# Side-chain swaps in a minibinder against 3-hydroxyacyl-CoA dehydrogenase

The target was 3-hydroxyacyl-CoA dehydrogenase from Enterobacteriaceae.

Target sequence: MFNAFWQERRFLPSLVQQELVIGGRLGKKSGLGVYDWRAEREAVVGLEAVSDSFSPMKVEKKSDGVTEIDDVLLIETQGETAQALAIRLARPVVVVDKMAGKVVTIAAAAVNPDSATRKAIYYLQQQGKTVLQIADYPGMLIWRTVAMIINEALDALQKGVASEQDIDTAMRLGVNYPYGPLAWGAQLGWQRILRLLENLQHHYGEERYRPCSLLRQRALLESGYES

Starting binder sequence: MSSSQFVKFLLPLLLAAINAAGEDDDDDDDDEEVDKELESFIKELSKYSPELGKVLEKKRNSKATKKFFSNLGPEFIIDLKKIVKIYYNN

Structure prediction before any mutation:
């Protein structure tokens, strides 16, 4: 119960160790903060436009946030690293975070040929995106953060601290917010949030990623519907 | 939704989840690393939304806020700061 929570306070001291550790607790050790500036540097690395031309490319949009671009799969994260996906699917993989406007963050599987990764970046740039590449963390930034926030809100609802309406009403306190956290979870997809958290828990082995009972209930009711 | 709109939704979502965590919990909240990262996040956030920065500054010492962030850990707060820096104006 508390072991996973405590282990999340640890970061790996080096970027190489962080990239090589797939589910290690050392990857989350917050030792010296040495790699906070490395993570910012990694985010900036993806600002360069790909100079290669890859036209024409065969592009096929599949279901569930998967786009096939010739030999590479561009996959919107569900909490698995690009490396784990590439090994399991036996294909080059680039994972993308939640699309939230002009900027998109990606992570590339370490086993990718460079051309496959550049091809995925070129595709995104042709869609008008500014691409930022980050290290291959499971769940990226936005999806991981949103999943964790929504899980905490559902846990609070289970505890009877507030009604669903009270939680959503508090969200609208600031004006111009069309959704509360529970309406947002429904829009984003309960099954997707559940899969994100289950994959994060599998990767890290930490209690902070454990899906609460109400989330599992909502995902079950959603089951059998298209995602 | 623009990146700016997305960040504008994410932060109130965070506040709503903090409020929902409840004031009934008397769990510990003595995490110096979390406190430091939260201070840094509020400072960064205030550059983009002084209104939300003020709300979070007012609440940061509450039991609910400390429990919420302690449960999620300092890495979560660092990720929030990255999201604001990357996405708020993009």
């Amino acid at each position: 119960m508390f072991n996973a929570f405590w282990q999340e306070r640890r970061f790996l001291p080096s970027l190489v160790q962080q990239e090589l550790v797939i589910g290690g607790r050392l990857g989350k050790k917050s030792g010296l903060g040495v790699y906070d500036w490395r993570a910012e540097r990694e985010a900036v690395v993806g600002l360069e436009a790909v100079s290669d031309s890859f036209s024409p490319m065969k592009v096929e949009k599949k279901s569930d946030g998967v786009t096939e671009i010739d030999d590479v799969l561009l996959i919107e994260t569900q909490g698995e690293t690009a490396q784990a996906l590439a090994i399991r699917l036996a294909r080059p993989v680039v994972v993308v975070d939640k699309m939230a406007g002009k900027v998109v963050t990606i992570a590339a599987a370490a086993v990718n040929p460079d051309s496959a990764t550049r091809k995925a970046i070129y595709y995104l740039q042709q869609q008008g995106k500014t691409v930022l590449q980050i290290a291959d963390y499971p769940g990226m930034l936005i999806w991981r953060t949103v999943a964790m926030i929504i899980n905490e809100a559902l846990d609070a609802l289970q505890k009877g601290v507030a009604s669903e309406q009270d939680i959503d009403t508090a969200m609208r306190l600031g004006v111009n917010y069309p959704y509360g956290p529970l309406a947002w979870g429904a829009q984003l997809g309960w099954q997707r949030i559940l899969r994100l958290l289950e994959n994060l828990q599998h990767h890290y082995g930490e209690e902070r990623y454990r899906p609460c009972s109400l989330l599992r209930q909502r995902a079950l009711l959603e089951s059998g519907y298209e995602s | 939704m623009s990146s700016s709109q997305f960040v504008k939704f994410l932060l109130p979502l965070l506040l709503a989840a903090i409020n929902a965590a409840g004031e009934d919990d008397d769990d510990d909240d003595d995490d110096e690393e979390v406190d430091k990262e939260l201070e840094s996040f509020i400072k960064e956030l205030s550059k983009y939304s002084p209104e939300l920065g003020k709300v979070l500054e007012k609440k940061r010492n509450s039991k609910a806020t400390k429990k919420f962030f302690s449960n999620l850990g300092p890495e979560f707060i660092i990720d929030l700061k990255k999201i604001v820096k990357i996405y708020y104006n993009n």

All structures and outcomes here were computed predictions, and none was measured in a laboratory.

## Binder helix 5

The swap D79->N removed the charge from a binder aspartate that formed a salt bridge with target R144 and lay against L141. The variant was predicted to be a much weaker binder than the parent sequence, meaning the best design so far. In a shifted pose, N79 kept target L141 and hydrogen-bonded to Y137, which apparently could not replace the charge pair. The swap was dropped.

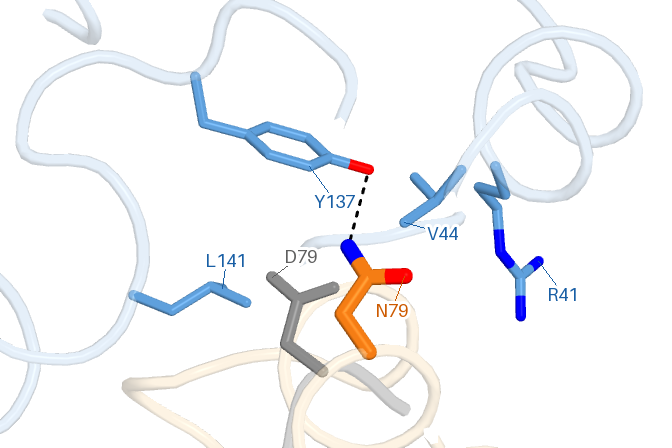
D79->N near target R41, Y137 and L141, with the old binder laid onto the new pose, the old side chain gray, the new one orange and target residues blue. Here and below, any dashes link polar atoms that lie close in one sampled model; the text counts only contacts that most of the models share.

F76->Y added a hydroxyl to a binder ring that rested on target T145, M148 and I149. As a variant of the parent sequence, it was modelled as a far weaker binder. The pose moved, and Y76 met target Y137, L141 and R144, hydrogen-bonding to the L141 backbone. The original, largely nonpolar patch probably could not accommodate the hydroxyl, and F76 stayed.

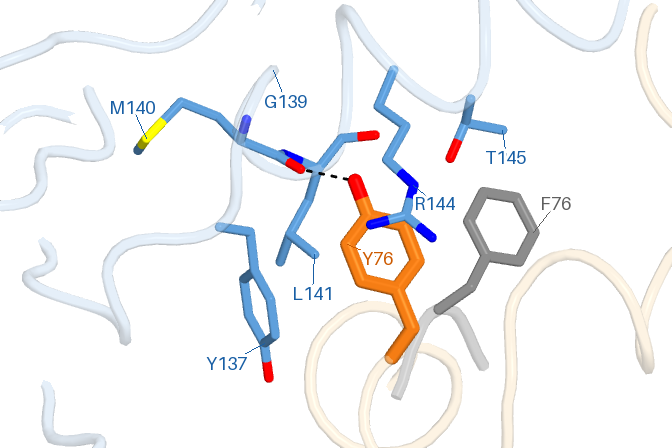
F76->Y with target Y137, L141, R144 and T145, the old binder overlaid on the new pose.

E75->Y put an aromatic ring in place of the binder glutamate that paired with target R208. With this swap, recognition of the target was expected to deteriorate sharply. Y75 leaned on target R41 in a shifted pose, and binder A20 left target I167. The lost salt bridge may have helped to position the whole binder.

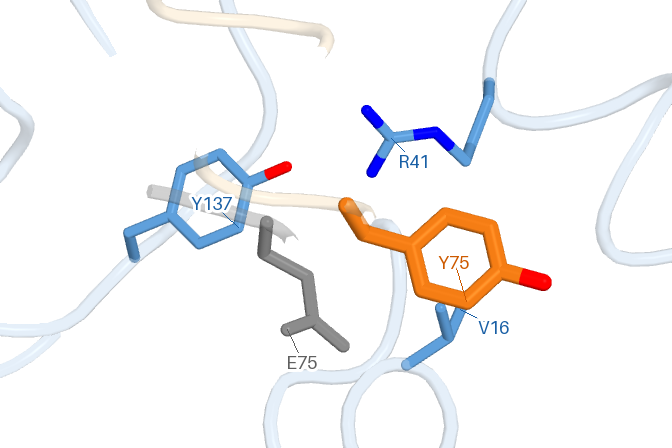
E75->Y with target V16, R41 and Y137, the old binder overlaid on the new pose.

E75->L replaced the same partner of target R208 with an aliphatic side chain. Applied to this binder, it was predicted to be highly detrimental to binding. The binder adopted a different pose, with L75 against target W37 and R41 and its backbone hydrogen-bonded to Y137. Both uncharged replacements fared badly, suggesting that the negative charge mattered, and E75 was retained.

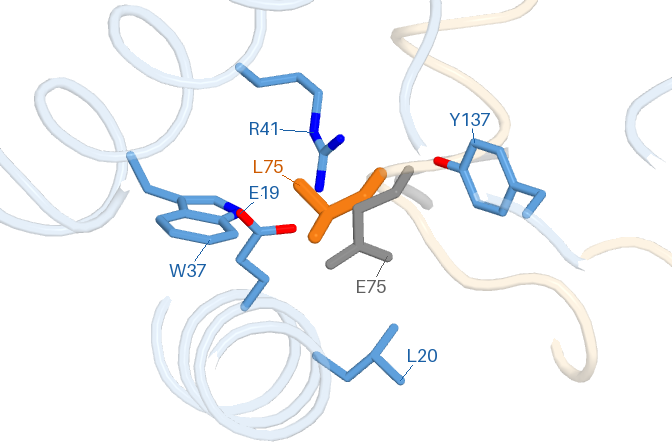
E75->L with target W37, R41 and Y137, the old binder overlaid on the new pose.

## The binder's acidic loop and helix 2

G22->S added a side chain at a binder loop position with no lasting target contact. Its computed effect, relative to the parent sequence, was to reduce binding greatly. S22 only grazed target V161, while the binder shifted and its F68 and L72 left target E152. Glycine may have allowed a backbone turn that serine disfavors, although the contacts did not establish this.

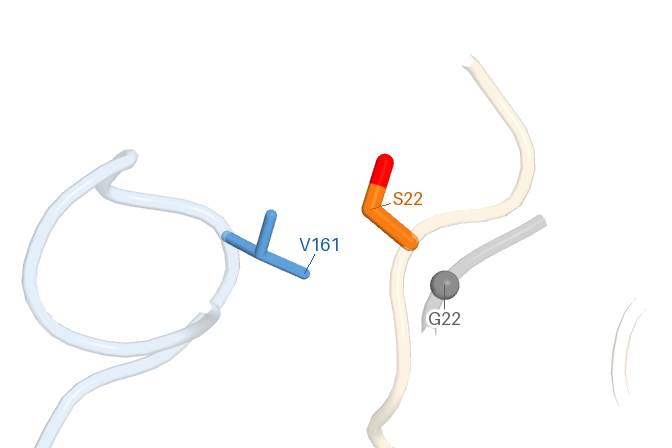
G22->S beside target V161, the old binder overlaid on the new pose.

D31->Y changed a binder loop aspartate that also made no consistent contact with the target. This variant was predicted to bind far more weakly than the parent sequence. Y31 found no stable partner either, yet the pose moved and binder L72 lost its backbone hydrogen bond to target R208. No contact at position 31 explained the change.

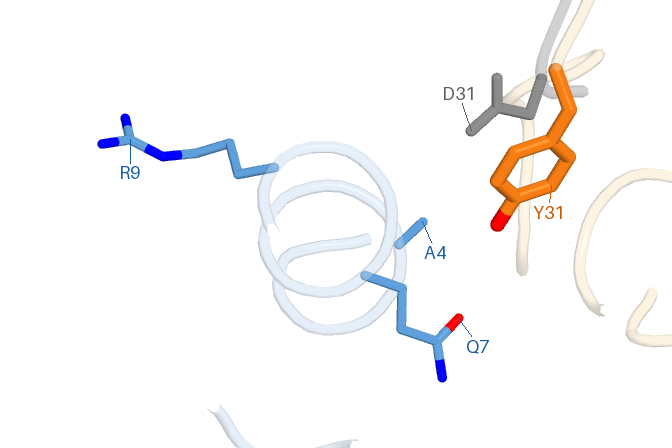
D31->Y with target A4, Q7 and R9.

E33->F placed a hydrophobic ring in binder helix 2, where the glutamate had just brushed target S30. As a variant of the parent sequence, it was a much weaker binder in the prediction. F33 settled against target V21 and the pose shifted, but the cause of so large a loss was unclear. None of these loop or helix 2 swaps was kept.

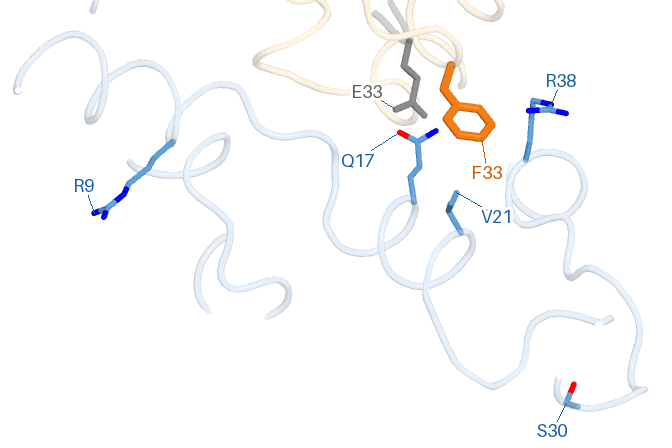
E33->F with target V21, S30 and R38.

## The middle of binder helix 1

L13->N put a polar amide where the binder leucine had touched target I149, P181 and W184. With this swap, recognition of the target was expected to improve, and the variant became the parent sequence. In a shifted pose, N13 lay against target G180, P181 and W184. A compact polar group may have suited the backbone of this target loop better than leucine did.

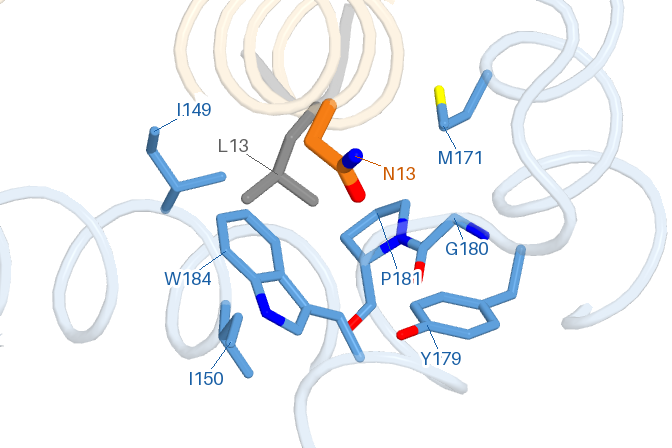
L13->N among target I149, G180, P181 and W184.

P12->S replaced the neighboring binder proline, which now sat against target M171 and V175. Applied to this binder, the swap was predicted to benefit binding. S12 hydrogen-bonded to the backbone of target M171 and touched L173, while binder N13 gained a hydrogen bond to the backbone of target Y179. These bonds probably contributed, and removing proline may also have eased the helix. The parent sequence now carried both S12 and N13.

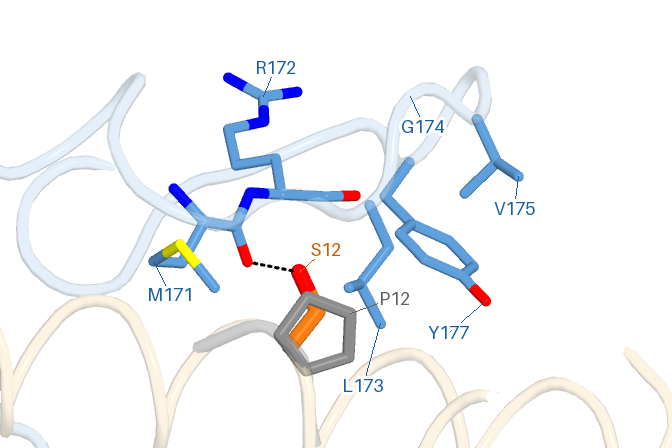
P12->S beside target M171, L173, V175 and Y177.

## Across the faces of binder helices 1, 2 and 5

E37->N removed a binder glutamate that formed a salt bridge with target R38. What the variant did to predicted binding was essentially nothing, and it was not carried forward. N37 had no persistent target contact, while binder E75 gained packing against target R208. The bridge seemed dispensable, perhaps because binder E33 also paired with target R38.

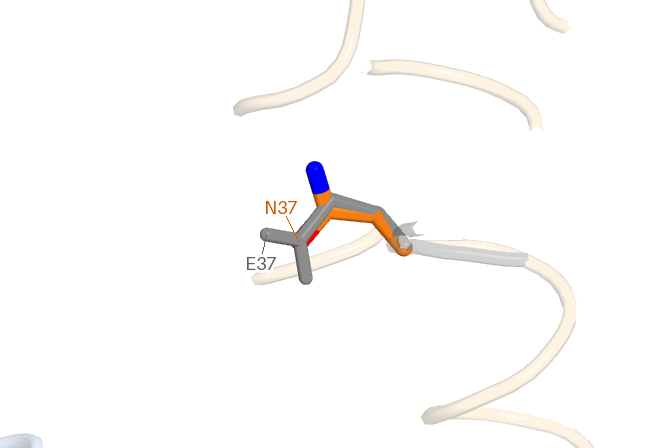
E37->N, the old binder overlaid on the new pose, with no target residue near enough to draw.

Q5->M gave the binder a more hydrophobic side chain where glutamine had scarcely reached target Y177. The variant was about the same as the parent sequence in modelled binding. M5 did rest on the target's Y177 ring, but this contact was possibly too peripheral to add much. Q5 remained.

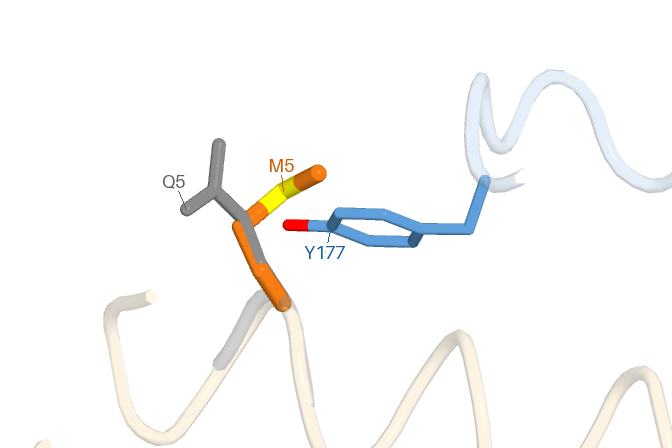
Q5->M next to target Y177.

L80->M offered a longer, more flexible side chain where the binder leucine made only glancing contact with target T145. As a variant of the parent sequence, it was computed to be about equally effective and was set aside. M80 reached target T145 and binder S3 met target A100, but binder L10 and I86 lost target I149 and L132, respectively. The gains and losses may have cancelled.

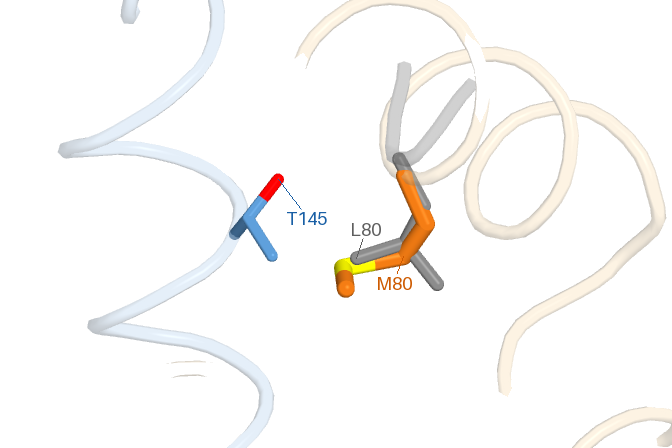
L80->M next to target T145.

N13->D put a charge on the binder residue that hydrogen-bonded to the target's Y179 backbone and touched G180, P181 and W184. With this swap, recognition was predicted to deteriorate severely. D13 ended up against target T145 and I149, and binder L10 and L14 lost target I149 as the pose moved. Aspartate is similar in size to asparagine but lacks its amide donor, and burying its charge was probably costly. N13 was kept.

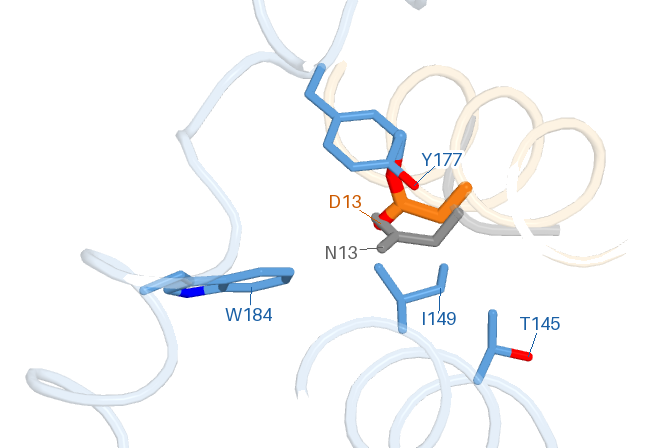
N13->D with target T145, I149, Y177 and W184, the old binder overlaid on the new pose.

F76->L traded the binder ring covering target T145, M148 and I149 for a smaller nonpolar group. Applied to this binder, it was predicted to be roughly neutral for binding and was not adopted. L76 kept only target T145, which binder L80 now contacted too. Taken with the tyrosine variant, this suggested that the site tolerated less bulk more readily than an added hydroxyl, though the two swaps had different parent sequences.

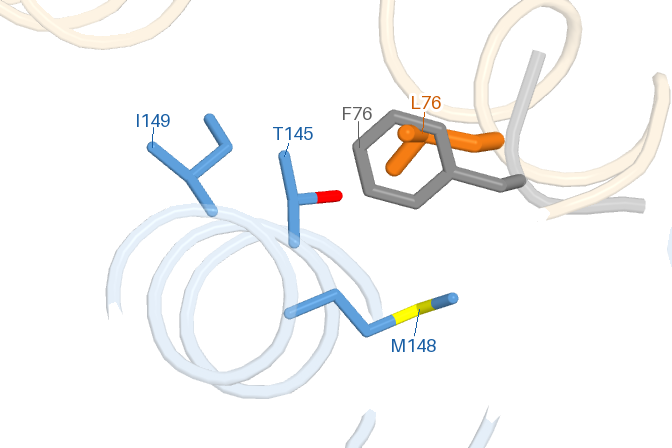
F76->L with target T145, M148 and I149.

N13->Y brought a large ring to the binder position that sat against target G180, P181 and W184 and bonded to the Y179 backbone. Its modelled effect was to reduce binding greatly, and it was discarded. In the shifted pose, Y13 lay on target T145, M148 and I149, and binder F9 lost target Y179. Tyrosine was probably too bulky to take the amide's place beside the loop.

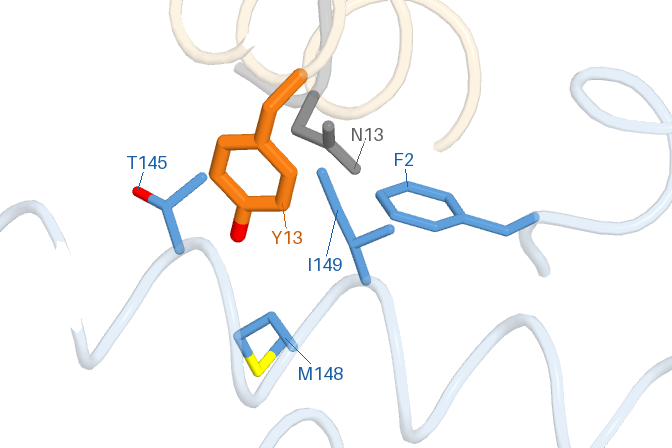
N13->Y with target T145, M148 and I149, the old binder overlaid on the new pose.

A16->G removed a binder methyl group that touched target P181. The variant was essentially no different from the parent sequence in predicted binding, so A16 stayed. G16 made no lasting contact, and binder L15 lost target M171. Both contacts apparently contributed little.

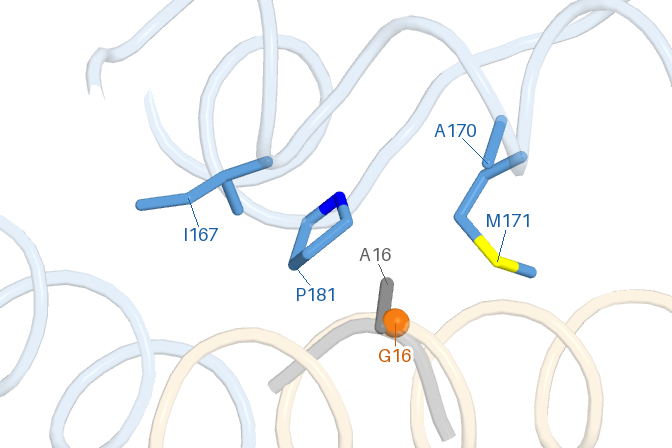
A16->G with target I167, M171 and P181, the old binder overlaid on the new pose.

E37->M exchanged a binder glutamate paired with target R38 for a nonpolar side chain. As a variant of the parent sequence, it was expected to bind about equally well and was not kept. Like asparagine, methionine found no regular target partner, again suggesting that this salt bridge was optional.

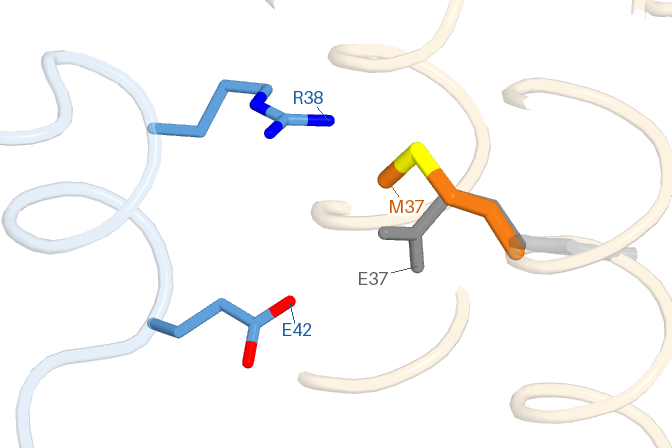
E37->M with target R38 and E42.

## What this target wants from a binder

The best design overall carried L13->N and P12->S. It was predicted to bind far better than the starting binder, and its interface was modelled with confidence.

Final binder sequence: MSSSQFVKFLLSNLLAAINAAGEDDDDDDDDEEVDKELESFIKELSKYSPELGKVLEKKRNSKATKKFFSNLGPEFIIDLKKIVKIYYNN

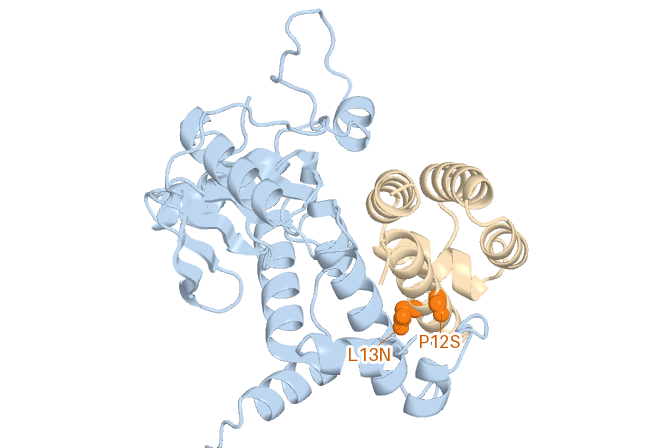
The final complex, with the target pale blue, the binder pale orange and the side chains that differ from the start as orange spheres.

The predictions favored small polar side chains in helix 1 that could hydrogen-bond to the target's loop backbone: binder S12 to target M171, and binder N13 to target Y179. At position 13, asparagine did better than leucine and far better than aspartate or tyrosine.

Around this pair, the modelled interface was largely hydrophobic. Binder F6, F9 and L10 gathered on target W184, and binder I83 and Y87 on target I142, although none of these positions was varied. At binder position 76, beside target T145, the predictions accepted phenylalanine or leucine and disfavored tyrosine.

The predictions also favored acidic residues at binder positions 75 and 79, opposite target R208 and R144, whereas the charge at binder position 37 could be lost. Extra packing from methionine at binder position 5 or 80 brought no predicted gain, and position 16 tolerated glycine. The binder swaps G22->S, D31->Y and E33->F were ones to avoid: the original residues made little or no target contact, yet each swap shifted the pose and greatly weakened predicted binding.